# An antibody against a Fur family transcriptional regulator

The target is a Fur family transcriptional regulator from Saccharothrix.

Target sequence: MLQHTFGGVNGPRSRAQRDVVLRVLADLPGPSTAHAIHHHALDTGVRIGLTTIYRHLASLVRAGTVAAMVDHAGLHLYYLRSGDEHSNTLMCTECGCGVPVNAAVVTHWAMRTAVDHGFSDLSLSIALTGVCSRCRSTEGR

Starting antibody Fv, numbered sequentially along each chain: VH: EVQLVESGGGLVQPGGSLRLSCAASGFTFSDFEMTWVRQAPGKGLEWVSYIVDYSGRAYYADSVKGRFTISRDNSKNTLYLQMNSLRAEDTAVYYCARENESDDVSGTDVWGQGTLVTVSS VL: DIQMTQSPSSLSASVGDRVTITCQASQDIDGDLNWYQQKPGKAPKLLIYDASNLHTGVPSRFSGSGSGTDFTFTISSLQPEDIATYYCQQDGLIPVTFGQGTKVEIK

This is the structural model for those sequences.
Amino acid sequence: MLQHTFGGVNGPRSRAQRDVVLRVLADLPGPSTAHAIHHHALDTGVRIGLTTIYRHLASLVRAGTVAAMVDHAGLHLYYLRSGDEHSNTLMCTECGCGVPVNAAVVTHWAMRTAVDHGFSDLSLSIALTGVCSRCRSTEGR
Amino acid sequence: EVQLVESGGGLVQPGGSLRLSCAASGFTFSDFEMTWVRQAPGKGLEWVSYIVDYSGRAYYADSVKGRFTISRDNSKNTLYLQMNSLRAEDTAVYYCARENESDDVSGTDVWGQGTLVTVSS
Amino acid sequence: DIQMTQSPSSLSASVGDRVTITCQASQDIDGDLNWYQQKPGKAPKLLIYDASNLHTGVPSRFSGSGSGTDFTFTISSLQPEDIATYYCQQDGLIPVTFGQGTKVEIK
Repeated sequence: MLQHTFGGVNGPRSRAQRDVVLRVLADLPGPSTAHAIHHHALDTGVRIGLTTIYRHLASLVRAGTVAAMVDHAGLHLYYLRSGDEHSNTLMCTECGCGVPVNAAVVTHWAMRTAVDHGFSDLSLSIALTGVCSRCRSTEGR
Repeated sequence: EVQLVESGGGLVQPGGSLRLSCAASGFTFSDFEMTWVRQAPGKGLEWVSYIVDYSGRAYYADSVKGRFTISRDNSKNTLYLQMNSLRAEDTAVYYCARENESDDVSGTDVWGQGTLVTVSS
Repeated sequence: DIQMTQSPSSLSASVGDRVTITCQASQDIDGDLNWYQQKPGKAPKLLIYDASNLHTGVPSRFSGSGSGTDFTFTISSLQPEDIATYYCQQDGLIPVTFGQGTKVEIK
């Protein structure tokens, strides 16, 4: 027990901090920046630093629990993977806002189509883009 | 050397206002969250306010909420506390302090010398 | 808000004595507990962070232990320069809260 510190990602405090990050991601309505995650944690009464949030996000992304994406403006956004391979994001091409959507019907259709034609090891890529209602109401975008 | 120096304390009447300043040197100010902690004469430490390093987002003890405003100017390496509607129970030494959250240190690791605020008729 | 309760409120001990101070949180704070020393007329100084980690430059006679709600601070061999008031602090939840302090004197 000598020389050990509990500052890394595997200690008891580190696990509590990781759980805070996961809970905040579950509370947020969609993909979010590390800054938004940080502000939400603080606003709910948990004291945690931005550097710690980045470290846990990186670890959670490597573990496959959290997904990262880059919006049209180059901002890194994070969200919980559902464990459901059917989850997708609808992105606005004008402002880059994203809405998580369930693509289960599309995924099931694709898998059935592959089986019906004798294919295995299906790879499916879904990109959902459009113009959100806010951007449609702003002439000249 | 890492240093925090408070100024702006003094004697003020109840209901008055006072602005405290904290000059930081010896470290990259914009990388650190900052706090004010006060200590009434002969009493213990009381957290007052906390401000995020990269924004103006701030959090306050209930005893000062709505009356005190913490702010920072990262270009001047300076932390501020605007104190309005002062009361006798606000009489204390006010400490500026740095919050550290790294693998090697966690907690309030650098403190200023404190500045005395006395609220009295 | 989390209340931090220190025990005892004051103590007197001889040079060389082992000194123990306890701190109890009103709810589980994991290991988010720090210990500070404040000498008369001076600003507080960080001694122990995250319950058990010694801050740089702090003598090894100081130590801390505990997790959850019950924490202990120990001076293994009290020295004359250790006359001070000691505070525990939780910094995992907002508002940040301190214990009432423990005044340590030399007999």

All structures and binding effects described here are computed predictions, not laboratory measurements.

## The heavy chain around target H39

The first mutant, heavy R57E, underperforms the starting design by a wide margin in silico. Heavy R57, in CDR-H2, lies against target H39, hydrogen-bonds to it and forms a salt bridge with target D43. The mutant cannot be placed reliably, but setting a glutamate beside D43 probably turns attraction into repulsion.

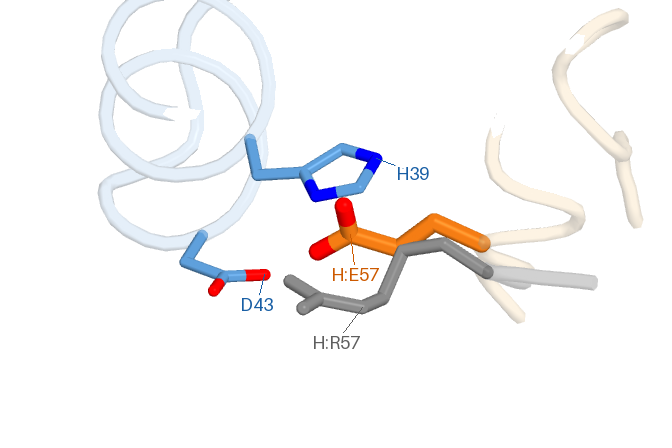
Heavy R57E is laid onto the earlier pose near target H39 and D43, with the old side chain gray, the new one orange and target residues blue. The close-ups each come from a single predicted structure, whose polar contacts are dashed; the text follows the consensus of the predictions, so the two can differ.

Heavy Y54R, Y59E and D103R, together with light N53D, are predicted to be very harmful. Heavy Y54 nestles among target H35, H38, H39 and L50, while heavy Y59 covers target L42 and hydrogen-bonds to D43. Heavy D103 pairs with target R55, and light N53 has no stable contact. The new pose is uncertain; lost aromatic surface and like charges facing D43 and R55 could all contribute.

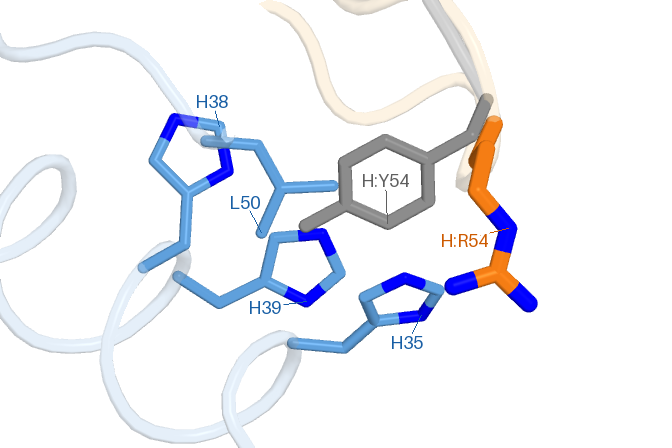
Heavy Y54R is laid onto the earlier pose beside target H35, H38, H39 and L50.

Heavy S55T underperforms severely in silico. The serine hydrogen-bonds to target H39, and threonine keeps a hydroxyl, yet no dependable pose emerges. Its branched side chain might crowd the loop, though the contacts do not explain so large an effect.

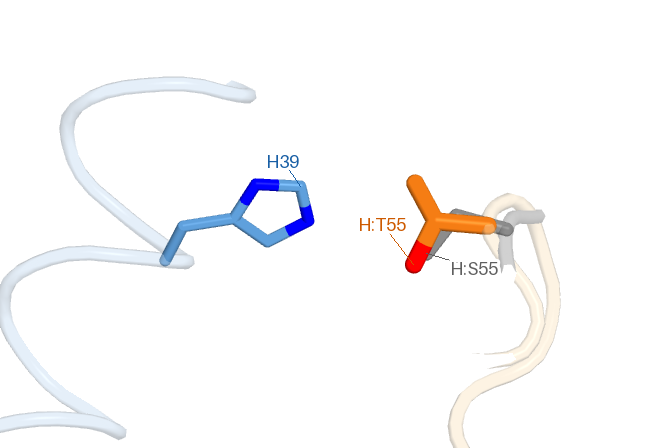
Heavy S55T is shown with target H39.

## The light chain and CDR-H3 around target R13 and R47

A mutant combining light D32Y, D50E, N53D and I94V is predicted to be harmful. In the starting design, light D32 and D50 form salt bridges with target R13, and light I94 rests on target L42, G45 and R47. The mutations remove one acid, lengthen the other, add a charge and trim a hydrophobic side chain. With the resulting pose unresolved, none can be singled out.

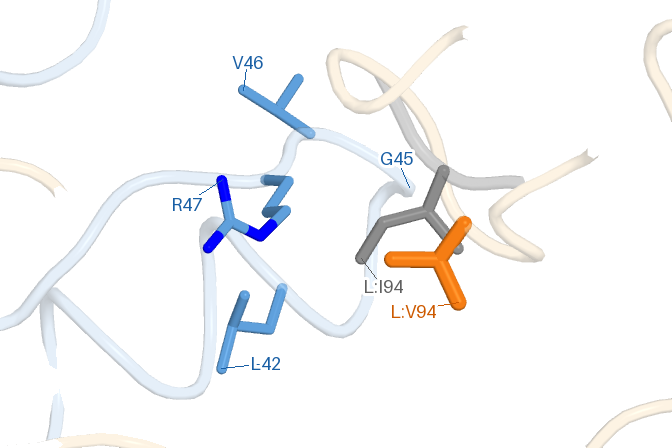
Light I94V is shown with target L42, G45, V46 and R47.

Light D30H outperforms the starting design by a wide margin in silico. The aspartate, in CDR-L1, only grazes target A16, whereas histidine settles against both A16 and R13. A larger, mostly neutral ring probably covers this helix surface better than a small carboxylate. This mutant becomes the best design so far.

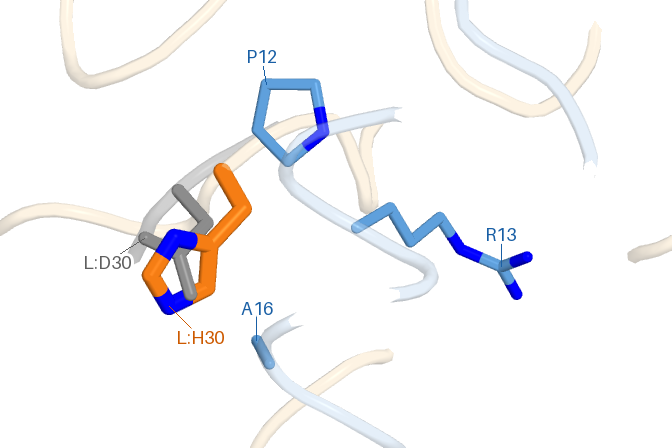
Light D30H is shown with target P12, R13 and A16.

Heavy R57K, E101D and G107A with light D32A are predicted to be helpful. Heavy K57 preserves the salt bridge with target D43. Heavy E101 touches target G49 and hydrogen-bonds to T52; the shorter aspartate adds contact with T51 and hydrogen bonds to the backbone of L50, T51 and T52. This resembles helix capping, in which a carboxylate accepts bonds from exposed amides at the start of a helix.

Heavy position 107 makes no lasting contact before or after, and light A32 still touches target R13 but gives up the salt bridge. Elsewhere, light H30 and D91 gain backbone hydrogen bonds to R13, and heavy E33 bonds to target H38. The cap is a plausible source of the gain, but is not tested alone. All four mutations are carried forward.

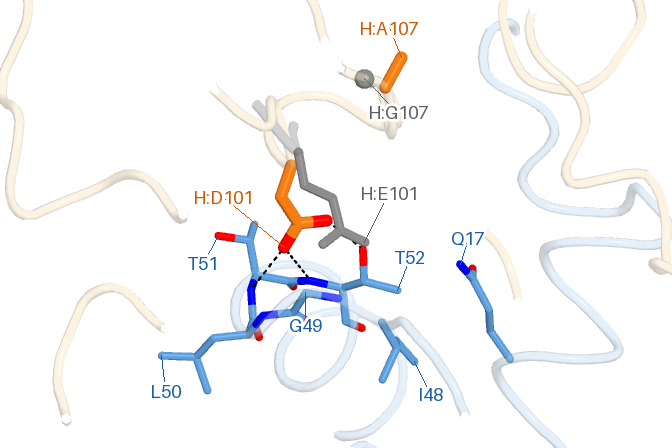
Heavy E101D and G107A are shown with target Q17, I48, G49, L50, T51 and T52.

On its own, light I94V underperforms the best design so far in silico. This CDR-L3 isoleucine spans target L42, G45, V46 and R47. Valine keeps the backbone hydrogen bond to G45, but its packing shrinks to R47, suggesting that the extra carbon is needed to fill the patch.

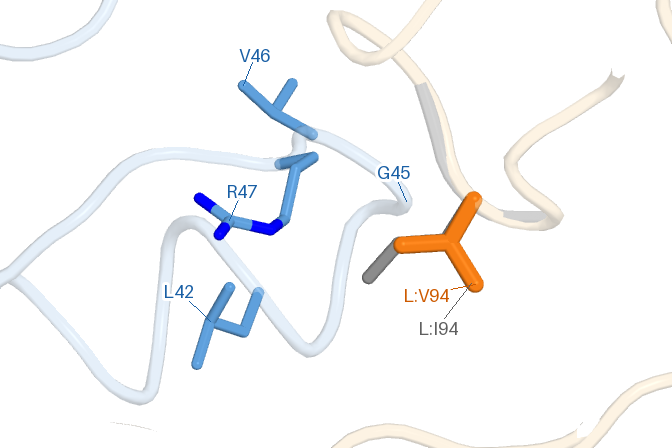
Light I94V is shown beside target L42, G45, V46 and R47.

Heavy D104E is predicted to be harmless, with no gain, and is not kept. The aspartate touches target G7 and pairs with R55, while glutamate holds no persistent contact. That salt bridge appears dispensable, perhaps because water competes well for both charges.

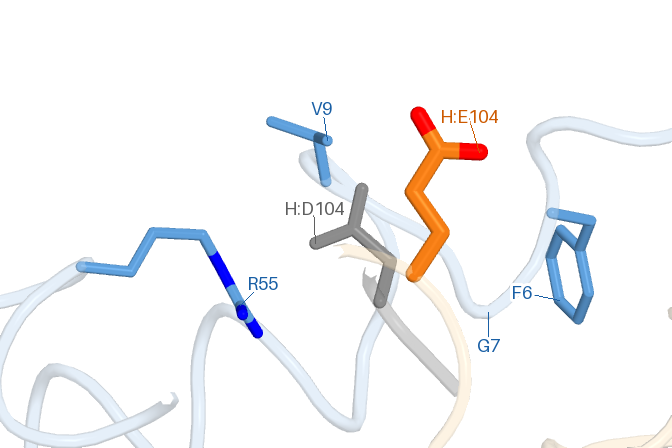
Heavy D104E is shown with target F6, G7, V9 and R55.

Pairing heavy K57N with light H30M is predicted to be harmful. Light M30 reproduces the histidine's contact with target A16 and its backbone bond to R13. Heavy N57 still lies against target H39 but loses the salt bridge with D43. That loss is the likelier cause and agrees with heavy R57E, although the two mutations are not separated.

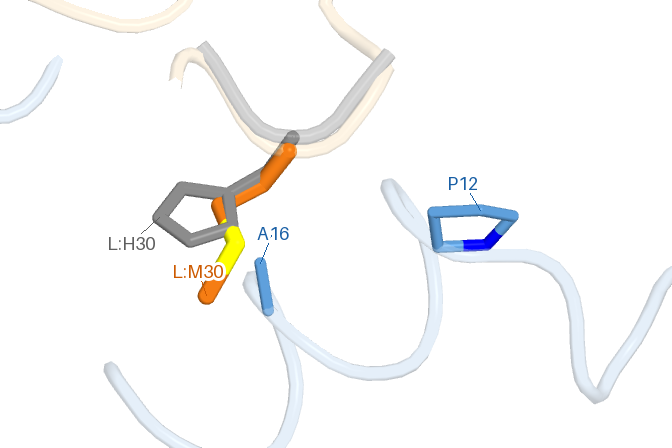
Light H30M is shown with target P12 and A16.

The mutant carrying heavy S106D and light D50T outperforms the best design so far in silico. Heavy S106 offers target R13 a hydrogen bond; aspartate forms salt bridges with both R13 and R47 and hydrogen-bonds to target Q17. Light T50 trades the former salt bridge with R13 for close packing. Target R47 also gains light D91 as a partner and loses heavy E99.

In effect, a negative charge moves from CDR-L2 to CDR-H3, where it can serve both arginines. This may explain the pair's advantage, and both mutations are kept.

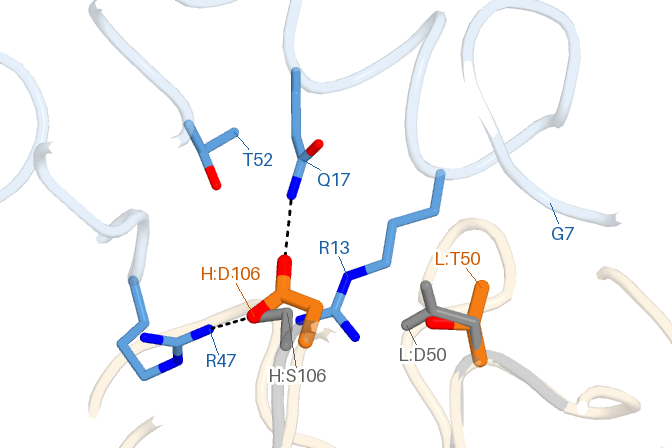
Heavy S106D and light D50T are shown with target G7, R13, Q17, R47 and T52.

Heavy D101N with light G92S, L93I and I94Y underperforms in silico. Heavy N101 gains a hydrogen bond to target R47 but loses the bonds to T51 and the backbone of T52, as might be expected of a neutral, weaker helix cap. Light S92 retains the backbone bond to R47. Light I93 merely brushes target V46, which leucine covers, and light Y94, like valine, loses contact with L42 and V46. Either the cap or the hydrophobic fit could account for the decline.

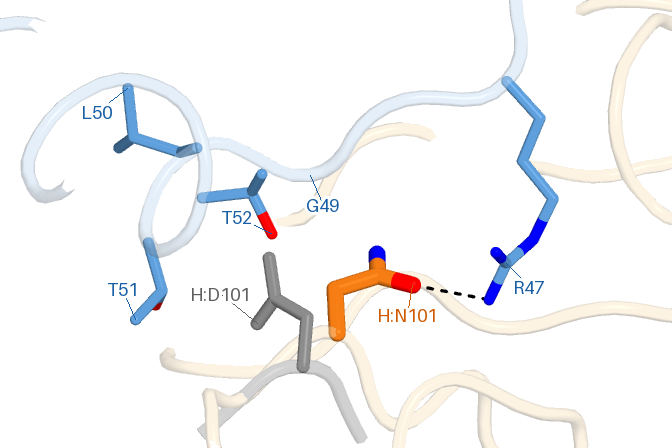
Heavy D101N is shown with target R47, G49, L50, T51 and T52.

## Around target F6, H39 and A16

Light S52D leaves the predicted binding essentially unchanged. The CDR-L2 serine has no regular target partner, and aspartate only skims F6, whose ring offers little to a carboxylate. Serine stays.

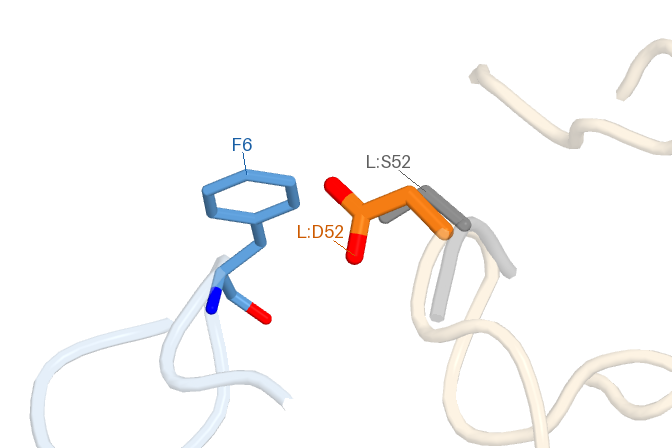
Light S52D is shown with target F6.

Heavy S55D is predicted to be harmless but brings no benefit, so it is not adopted. Aspartate hydrogen-bonds to target H39 just as serine does. The contrast with threonine could reflect branching near the backbone, but that mutation was made in the starting design, which limits the comparison.

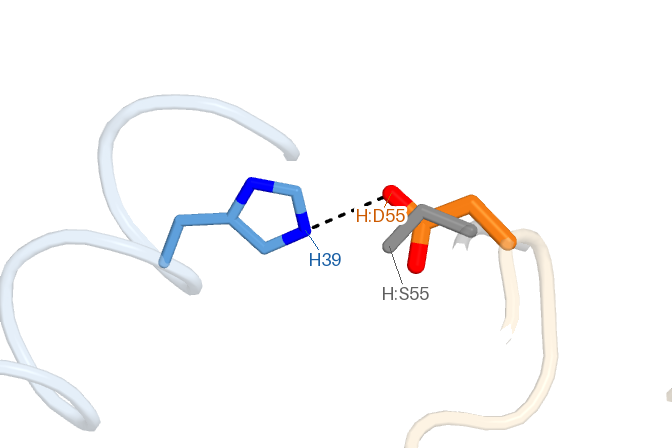
Heavy S55D is shown with target H39.

In silico, light H30Y performs on a par with the best design so far. Tyrosine keeps the contact with target A16 and the backbone bond to R13, suggesting that coverage matters more here than the particular ring. Histidine is retained.

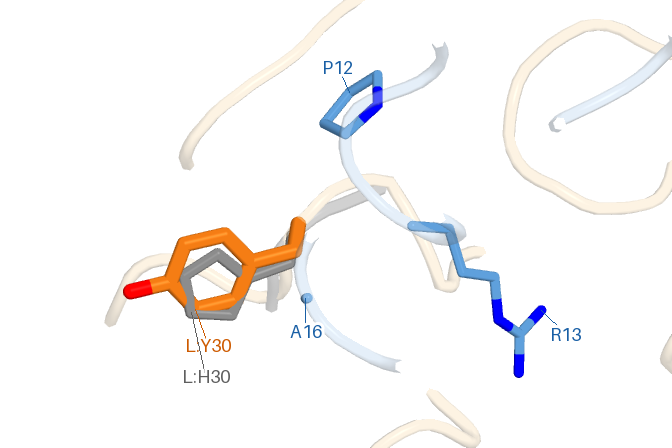
Light H30Y is shown with target P12, R13 and A16.

Combining heavy E33K and Y59N with light H30L and A32V is predicted to be very harmful. Heavy E33 hydrogen-bonds to target H38 and pairs with R47, which lysine would probably repel. Heavy N59 lacks the ring that covers target L42, and the light mutations reshape the surface facing R13 and A16. The mutant's placement is too uncertain to apportion the damage.

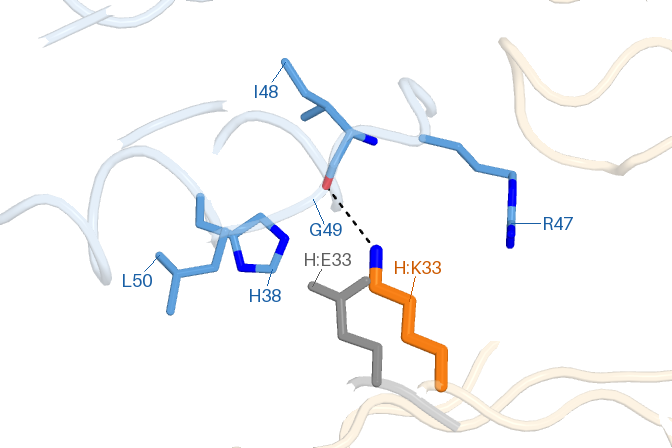
Heavy E33K is shown with target H38, R47, I48, G49 and L50.

## The whole interface

The best design overall carries heavy R57K, E101D, S106D and G107A with light D30H, D32A and D50T. It far outperforms the starting design in silico, and its interface is predicted with confidence.

Final sequence: VH: EVQLVESGGGLVQPGGSLRLSCAASGFTFSDFEMTWVRQAPGKGLEWVSYIVDYSGKAYYADSVKGRFTISRDNSKNTLYLQMNSLRAEDTAVYYCARENDSDDVDATDVWGQGTLVTVSS VL: DIQMTQSPSSLSASVGDRVTITCQASQDIHGALNWYQQKPGKAPKLLIYTASNLHTGVPSRFSGSGSGTDFTFTISSLQPEDIATYYCQQDGLIPVTFGQGTKVEIK

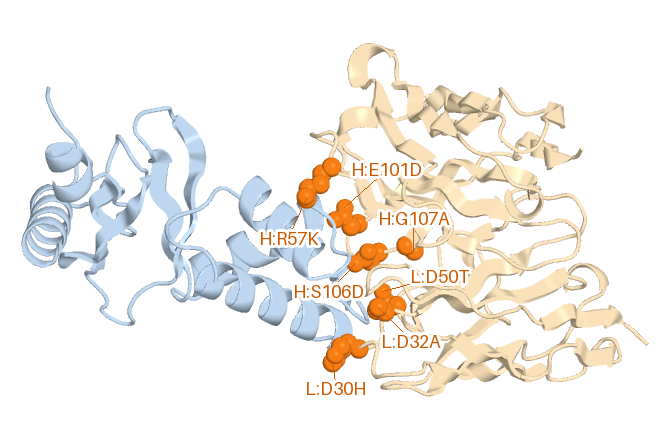
The final complex shows the target in pale blue and the binder in pale orange, with side chains that differ from the start as orange spheres.

The predictions favor well-placed acids around target R13 and R47, supplied by heavy E33, heavy D106 and light D91. Placement seems to count for more than number, since the favored design has shed the acids at light 30, 32 and 50. A ring at light 30, histidine or tyrosine, suits target A16, and aspartate at heavy 101 suits the helix start at target T51 and T52.

Along target H35 to D43, the predictions favor keeping the tyrosines at heavy 54 and 59, serine or aspartate at heavy 55, and a positive side chain at heavy 57. The neighboring patch of target L42 and G45 to R47 is best matched by light I94, supported by light L93 and the backbone bond from light G92.

They argue against an acid facing target D43, threonine at heavy 55 and valine at light 94. On the weaker evidence of combined mutations, they also discourage positive charges facing the target's arginines, asparagine at heavy 57 or 101, and tyrosine at light 94.